# A nanobody against a Mucilaginibacter AIG2-like protein

A phenylalanine in a surface loop, beside a helix rich in acidic residues, marks the site considered here. The target is a gamma-glutamylcyclotransferase AIG2-like domain-containing protein from Mucilaginibacter, possibly one domain of it. All the structures and binding outcomes that follow come from computation, and none has been measured.

Target sequence: MEYLFVYGTLLKHFNHKARQPVEEHLQFISNATVKGALYDLGNYPGYVEKEPGEVKGEIYLISEIDKVFEVLDVYEGLFNDDPEYIRNKIAVQLPGGEEIESWIYTFRQQLRPEHKRIIDGDYIAYVNKG

Starting nanobody: QVQLVESGGRLVQTGGSLRLSCAASGDTFSISTMGWFRQAPGKEREFVAAIAWLLGVTYYADSVAGRFTISRDNAKNTVALQMNSLKPEDTAIYYCAAGVLRRARRGRRYWGQGTQVTVSS

The two are predicted to dock like this:
Amino acid sequence: MEYLFVYGTLLKHFNHKARQPVEEHLQFISNATVKGALYDLGNYPGYVEKEPGEVKGEIYLISEIDKVFEVLDVYEGLFNDDPEYIRNKIAVQLPGGEEIESWIYTFRQQLRPEHKRIIDGDYIAYVNKG
Amino acid sequence: QVQLVESGGRLVQTGGSLRLSCAASGDTFSISTMGWFRQAPGKEREFVAAIAWLLGVTYYADSVAGRFTISRDNAKNTVALQMNSLKPEDTAIYYCAAGVLRRARRGRRYWGQGTQVTVSS
């Protein structure tokens, strides 16, 4: 079984058009969290794995993994010459305390002074305050 | 393991049209995305268009949206770029690119050698 953890513009709340071609292949499982930090990169957030903190998001079961990722990888800029993100696996913590391995898009460029940390790791709450 | 050969670049006048083609060979079963980039003299290479291989979802840079159309032929492992309403600023070397999904971590990307498009006033 393959899972996807989302924490930013792909959250169900935003209903982003990038989800539309693959919506039938993403089954919502639960809210979940991952260890790490979340940053505001301008108009979208970035997850940074090797920093202390907690990031809130949603975990989905993937059917048709190749179809999902050929779409989402382009949306996340992985087809570009100098991608901001990579796609990797991490441990995701479920509400009942279980951990599962999930795919995530991780920010892998150098952080800049204008990139502000989202302290509570909650992108929906962050966007609603602004 | 993937080889890409572009064709179709030439000199055209402003307002004209041109169709580029790119053929993939080698280990093409694992191609997830194909697309086009371009590089004008003295500028960085920039994204032009891409198409997701299985679902056919297309992506365009703002500068070409509405003028260029990317299409694919999965049976021939080819991608084409139809360029209409060409402008002098479209002058560049156009590179075909193919992305290959890797299950473990990162995709790999392959490049063609490029084809020259020149749009004259």
């Amino acid at each position: 079984m393959e899972y996807l953890f989302v924490y930013g513009t792909l959250l169900k709340h935003f209903n982003h058009k990038a989800r539309q071609p693959v919506e039938e292949h993403l089954q919502f499982i639960s809210n979940a969290t991952v260890k790490g930090a979340l940053y505001d990169l301008g108009n979208y957030p970035g997850y940074v794995e090797k920093e202390p903190g907690e990031v809130k998001g949603e975990i989905y079961l993937i059917s048709e993994i190749d179809k999902v990722f050929e779409v989402l990888d382009v949306y996340e800029g992985l087809f570009n010459d100098d991608p901001e993100y990579i796609r990797n696996k991490i441990a995701v913590q479920l509400p009942g305390g279980e951990e599962i391995e999930s795919w995530i898009y991780t920010f892998r460029q150098q952080l800049r002074p204008e990139h502000k940390r989202i302290i509570d790791g909650d992108y929906i709450a962050y966007v609603n305050k602004g | 393991q993937v080889q890409l050969v572009e064709s179709g670049g030439r000199l055209v006048q402003t307002g004209g049209s041109l169709r580029l083609s790119c053929a993939a060979s080698g280990d093409t079963f694992s191609i997830s995305t194909m697309g086009w980039f371009r590089q004008a003299p003295g500028k960085e290479r920039e994204f032009v268009a891409a198409i997701a291989w299985l679902l056919g979802v297309t992506y365009y840079a703002d500068s070409v949206a509405g003028r260029f159309t990317i299409s694919r032929d999965n049976a021939k492992n080819t991608v084409a770029l139809q360029m209409n309403s060409l402008k002098p600023e479209d002058t560049a070397i156009y590179y075909c690119a193919a992305g290959v999904l890797r299950r473990a971590r990162r995709g790999r990307r392959y490049w063609g050698q490029g084809t020259q498009v020149t749009v004259s006033s």

Residues are numbered sequentially along each chain, with no antibody numbering scheme. The nanobody's Thr33, Phe37, Ala50 and Ala97 surround that phenylalanine, the target's Phe79, while its second binding loop, CDR2, lies along the helix near the target's Glu70. Each mutant is compared with the reference, the best design up to that point. Mutations are always in the nanobody.

## The rim of the Phe79 pocket

What happens in CDR3 with tyrosine in place of Gly99 and arginine in place of Leu101? The mutant is a better predicted binder and becomes the reference. Gly99 hardly reached the target's Phe79, whereas the tyrosine rests against it. Leu101 only grazed the target's Asp73 and Arg87, while the arginine forms a salt bridge with its Asp66. Both changes make chemical sense, though their shares cannot be separated.

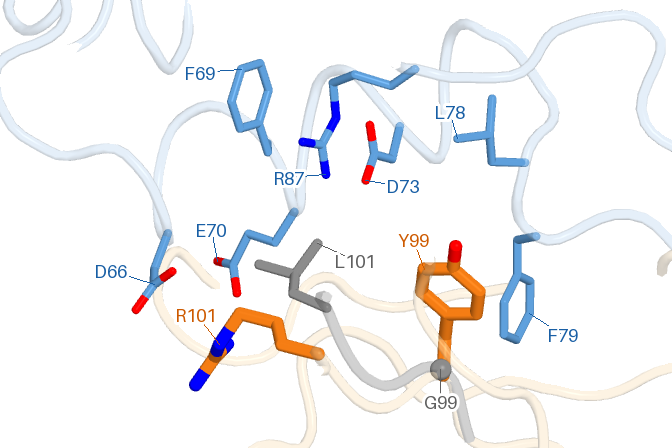
Tyr99 and Arg101 near the target's Phe79 and Asp66, with old side chains gray, new ones orange and target residues blue. In every panel, a dashed line is a polar contact in that particular model; the text goes by what most predictions agree on, which may be fewer bonds.

How does glycine fare in place of both Ser32, in CDR1, and Tyr99? The result is inferior by the score. Residue 32 stays at the fringe of the target's Glu70, but the ring that covered its Phe79 is gone. New salt bridges elsewhere do not compensate. This suggests that the tyrosine helps, although Gly32 may share the blame.

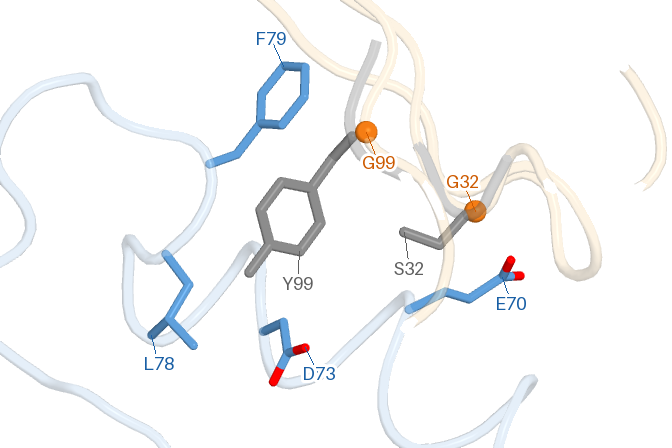
Glycines at 32 and 99, with the target's Glu70 and Phe79.

Is there room for serine in place of Gly35, in CDR1? The mutant is a far poorer predicted binder. The glycine lay just within reach of the target's Phe79, and with serine no reliable complex emerges. A polar side chain may intrude on the space the ring needs.

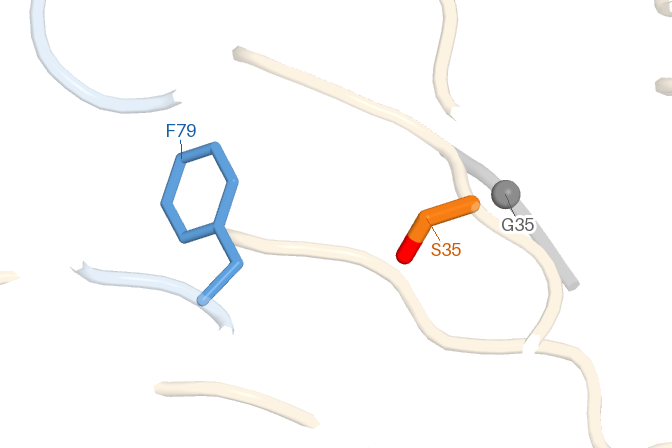
Serine in place of Gly35, with the target's Phe79.

## CDR3 and the helix

Does glutamate in place of Arg105, in CDR3, matter? The score is essentially unchanged, so the reference stays. The arginine had no consistent partner, and the glutamate leans on the target's Asn88. Charge seems to count for little here.

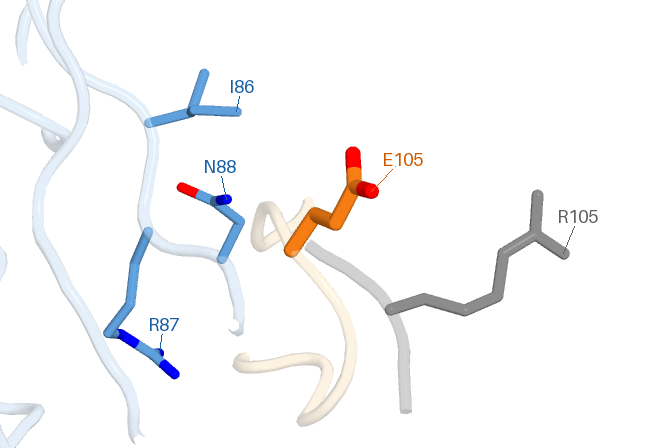
Glutamate in place of Arg105 near the target's Arg87 and Asn88, with the old binder overlaid on the new pose.

What about threonine in place of Ser32, with phenylalanine in place of Leu54 in CDR2? This pair is far inferior by the score. Residue 32 still only brushes the target's Glu70. Leu54 lay across the target's Asp66, Lys67 and Glu70; phenylalanine keeps its backbone hydrogen bond to Glu70 but leaves Asp66. These modest shifts do not explain so large a drop.

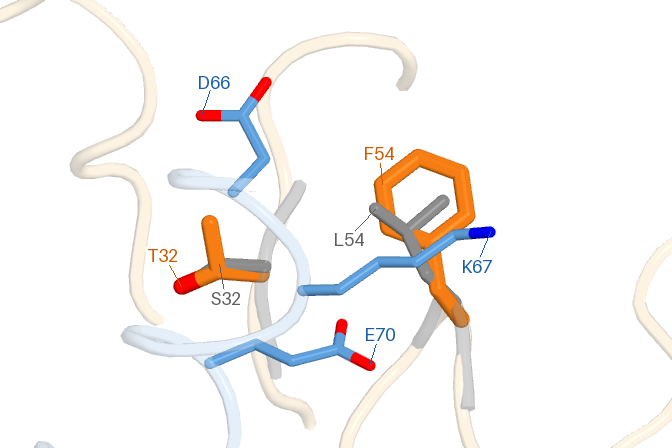
Thr32 and Phe54, with the target's Asp66, Lys67 and Glu70.

Can glutamate serve in place of Arg101? Predicted binding holds about level, and arginine is retained. The salt bridge to the target's Asp66 gives way to one with its Arg87, though the glutamate also sits near the like-charged Asp73. With both charges on offer, this patch can apparently pair with either sign.

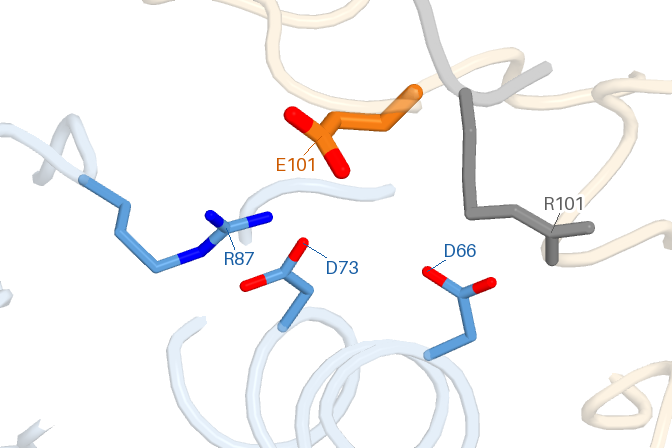
Glutamate in place of Arg101, with the target's Asp66, Asp73 and Arg87.

What follows from glycine in place of Arg103, also in CDR3? The mutant is superior by the score and becomes the reference. The arginine made no lasting contact, while the glycine forms a backbone hydrogen bond to the target's Asp66. The binder's Arg101 now reaches the target's Phe69, and Tyr99 reaches its Asp73. Glycine's flexibility probably lets the loop settle against the helix.

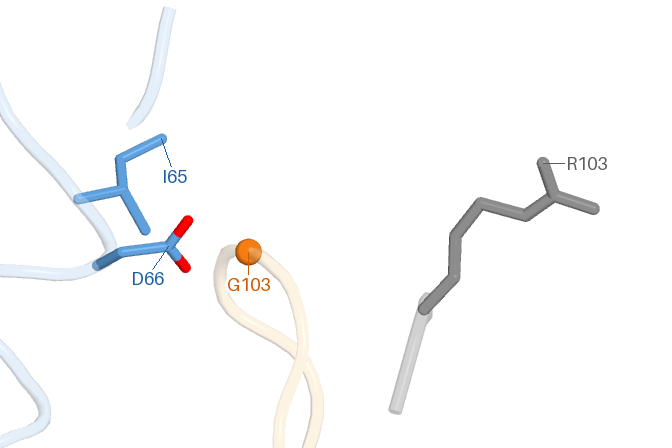
Glycine in place of Arg103 near the target's Ile65 and Asp66, with the old binder overlaid on the new pose.

## The pocket walls and neighboring loops

How does the pocket take leucine in place of Ala50, in CDR2? It makes a poorer predicted binder. Alanine touched the target's Phe79, but leucine merely skims its Val74, and the framework's Phe37 and Phe47 also lose Phe79. The larger side chain likely displaces the ring.

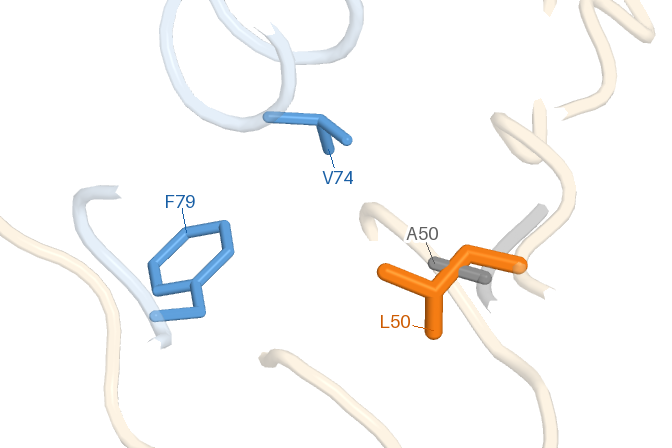
Leucine in place of Ala50, with the target's Val74 and Phe79.

What do tryptophan in place of Tyr99 and histidine in place of Arg101 bring? The mutant is inferior by the score. Tryptophan keeps the target's Phe79 but loses its Asp73. Arginine had been bridging to the target's Asp66 and Asp73, whereas histidine, shorter and mostly neutral, scarcely engages anything. The binder's Ala104 also loses its backbone hydrogen bond to the target's Arg87. Either mutation could be responsible.

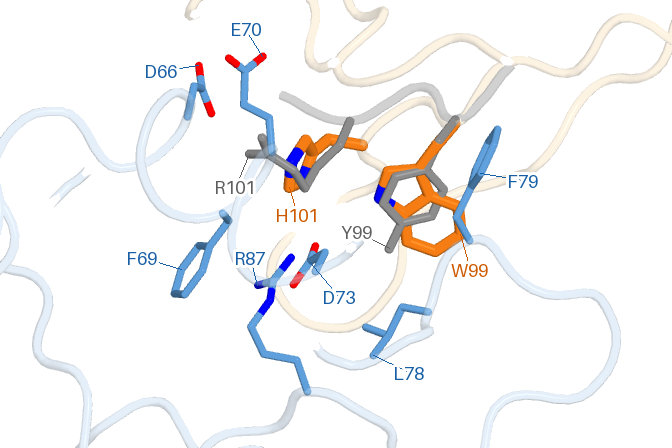
Trp99 and His101, with the target's Asp66, Asp73, Phe79 and Arg87.

What does valine in place of Ser32 do? It yields a much poorer predicted binder. Neither side chain does more than graze the target's Glu70, yet the binder's Tyr99 and Ala104 lose their contacts with the target's Asp73 and Glu2, respectively. The cause may be indirect: valine, like the earlier threonine, branches next to the backbone and could disturb the shape of the loops.

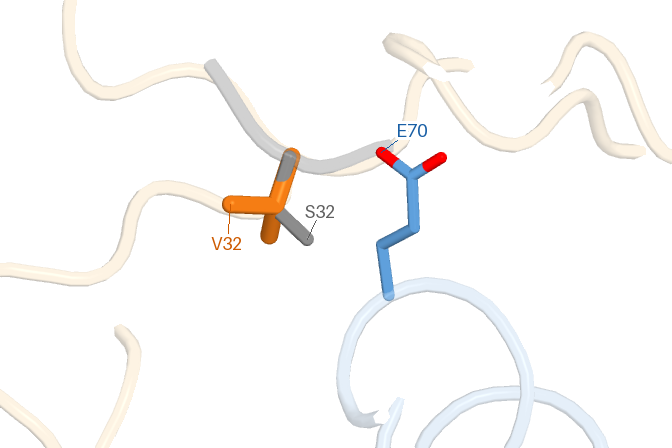
Valine in place of Ser32, with the target's Glu70.

How do valine in place of Gly35 and, in CDR3, leucine in place of Arg106 work together? The mutant falls below the reference by the score. Both old residues made only faint contact. Now valine meets the target's Phe79, and leucine meets its Leu78 and Phe79, but the binder's Phe47, Ala50 and Ala97 all lose that ring. The new contacts seem to come at the expense of the original pocket.

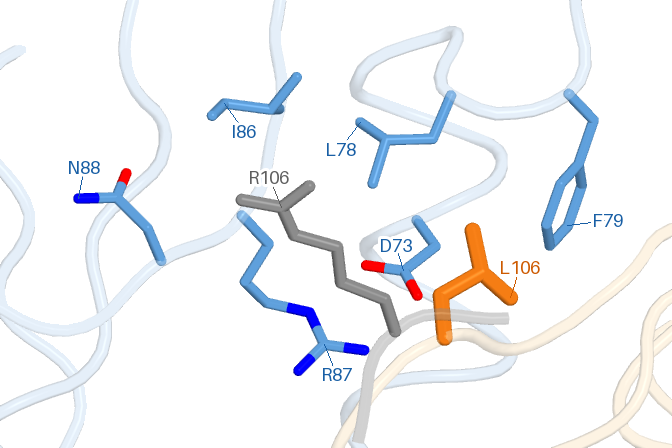
Leucine in place of Arg106, with the target's Leu78, Phe79 and Ile86.

What of phenylalanine in place of Leu54, this time with tryptophan in place of Arg101? Predicted binding is far poorer. Phe54 keeps the leucine's contacts. Tryptophan lies against the target's Ile65, Phe69 and Arg87 but cannot form arginine's salt bridges, and the binder's Gly103 loses its hydrogen bond to the target's Asp66. That points toward position 101, though Phe54 is never tested alone.

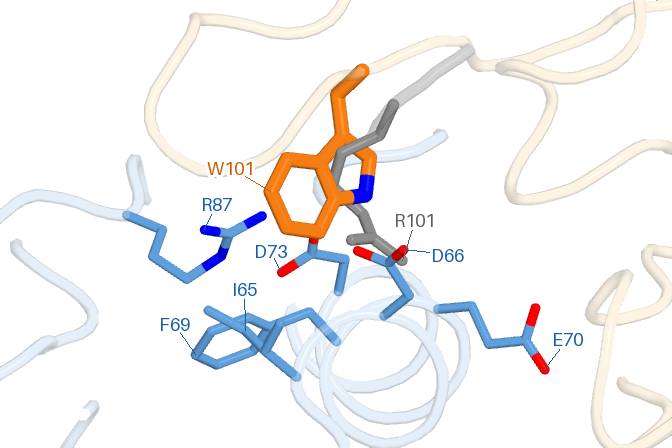
Tryptophan in place of Arg101, with the target's Ile65, Asp66, Phe69 and Arg87.

## Around Ile86, Arg87 and Val71

Where do alanine in place of Thr33, in CDR1, and glutamine in place of Arg106 lead? The mutant is far superior by the score and becomes the reference. Alanine largely gives up threonine's contacts with the target's Val74 and Phe79. Where arginine hovered by the target's Ile86 and Arg87, glutamine nestles against Leu78 and Ile86 and hydrogen bonds to the Arg87 backbone. The binder's Tyr99 gains the target's Leu78, although Arg101 loses its salt bridge to Asp73. A neutral amide plausibly suits the neighborhood of a target arginine, and alanine may ease crowding, but neither is isolated.

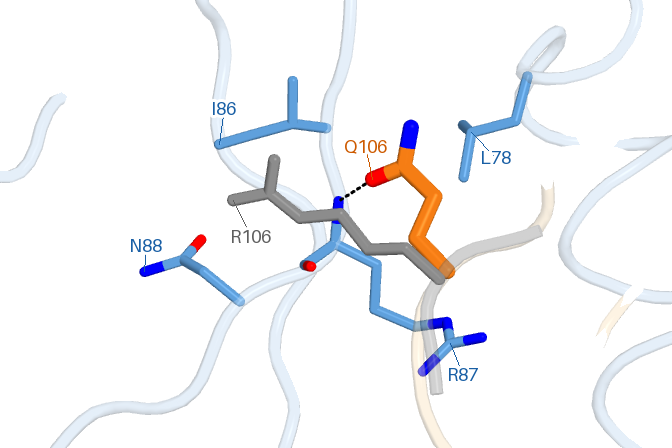
Glutamine in place of Arg106, with the target's Leu78, Ile86 and Arg87.

What comes of tyrosine in place of Val57, in CDR2, and leucine in place of Gly107, in CDR3? The mutant is a far poorer predicted binder. Valine fitted against the target's Pro21 and Val71, and glycine sat at the edge of its Asp73. The mutant has no dependable pose, so crowding at either position is only a guess.

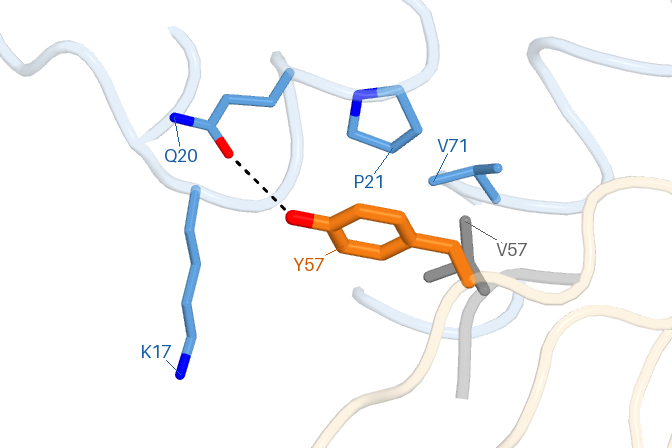
Tyrosine in place of Val57, with the target's Pro21 and Val71.

And threonine in place of Tyr59, in CDR2, with tyrosine in place of Gly107? This mutant is greatly inferior by the score. Tyr59 hydrogen bonded to the backbone of the target's Val71 and touched its Val74 and Tyr75; the shorter threonine keeps only Val74. Tyr107 gains a hydrogen bond to the target's Arg87, but the binder's Tyr99 loses its bond to Asp73. Lost reach and a disturbed CDR3 could both contribute.

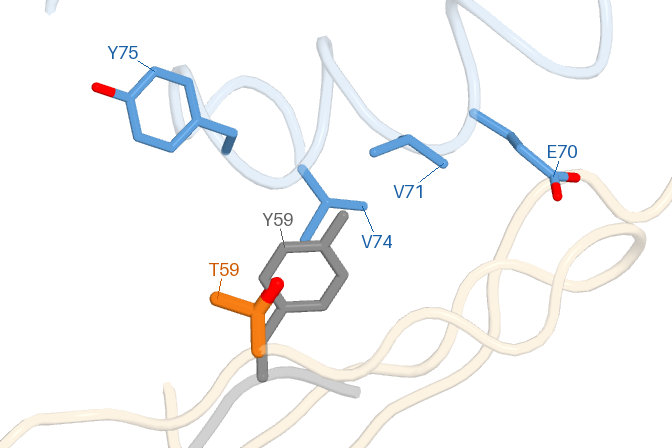
Threonine in place of Tyr59, with the target's Val71, Val74 and Tyr75.

How does arginine behave in place of Gly35? It makes a much poorer predicted binder. Glycine left space beside the target's Phe79, and with arginine the complex cannot be placed with confidence. Together with serine and valine, this suggests that the spot is best left empty.

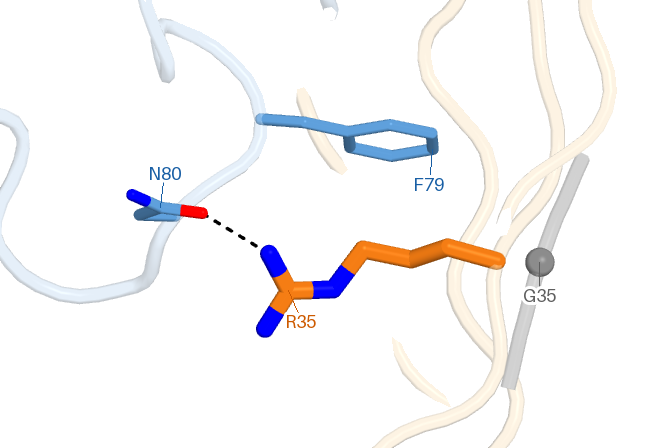
Arginine in place of Gly35, with the target's Phe79 and Asn80.

## What the target wants

The best design overall carries Ala33, Tyr99, Arg101, Gly103 and Gln106. It is a far better predicted binder than the start, and its interface is modelled with confidence.

Final nanobody: QVQLVESGGRLVQTGGSLRLSCAASGDTFSISAMGWFRQAPGKEREFVAAIAWLLGVTYYADSVAGRFTISRDNAKNTVALQMNSLKPEDTAIYYCAAYVRRGARQGRRYWGQGTQVTVSS

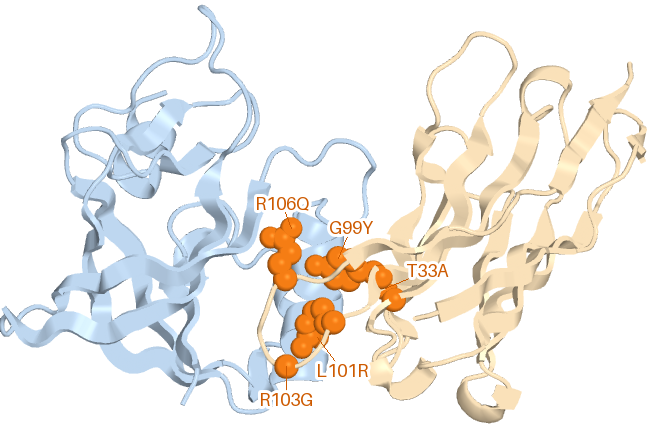
The final complex, with the target pale blue, the binder pale orange and the side chains that differ from the start as orange spheres.

The predictions favor a roomy pocket for the target's Phe79, with the binder's Gly35 and Ala50 kept small, Phe37 and Ala97 lining it and Tyr99 at the rim. Along the helix, they favor keeping CDR2's backbone hydrogen bonds to the target's Glu70, the aliphatic Leu54 and Val57, and the long reach of Tyr59. The binder's Arg45 and Arg109 pair with the target's Asp81 in the final model, though neither was varied.

In CDR3, the favored pattern is a charged residue of either sign at 101, a flexible glycine at 103 and a neutral glutamine at 106, the last tested only together with Ala33. Position 105 accepts either charge. The predictions argue against any side chain at 35, bulk at 50 and branching at 32. Less certainly, since these came in pairs, they also disfavor rings at 54, 57 and 101 and large residues at 107.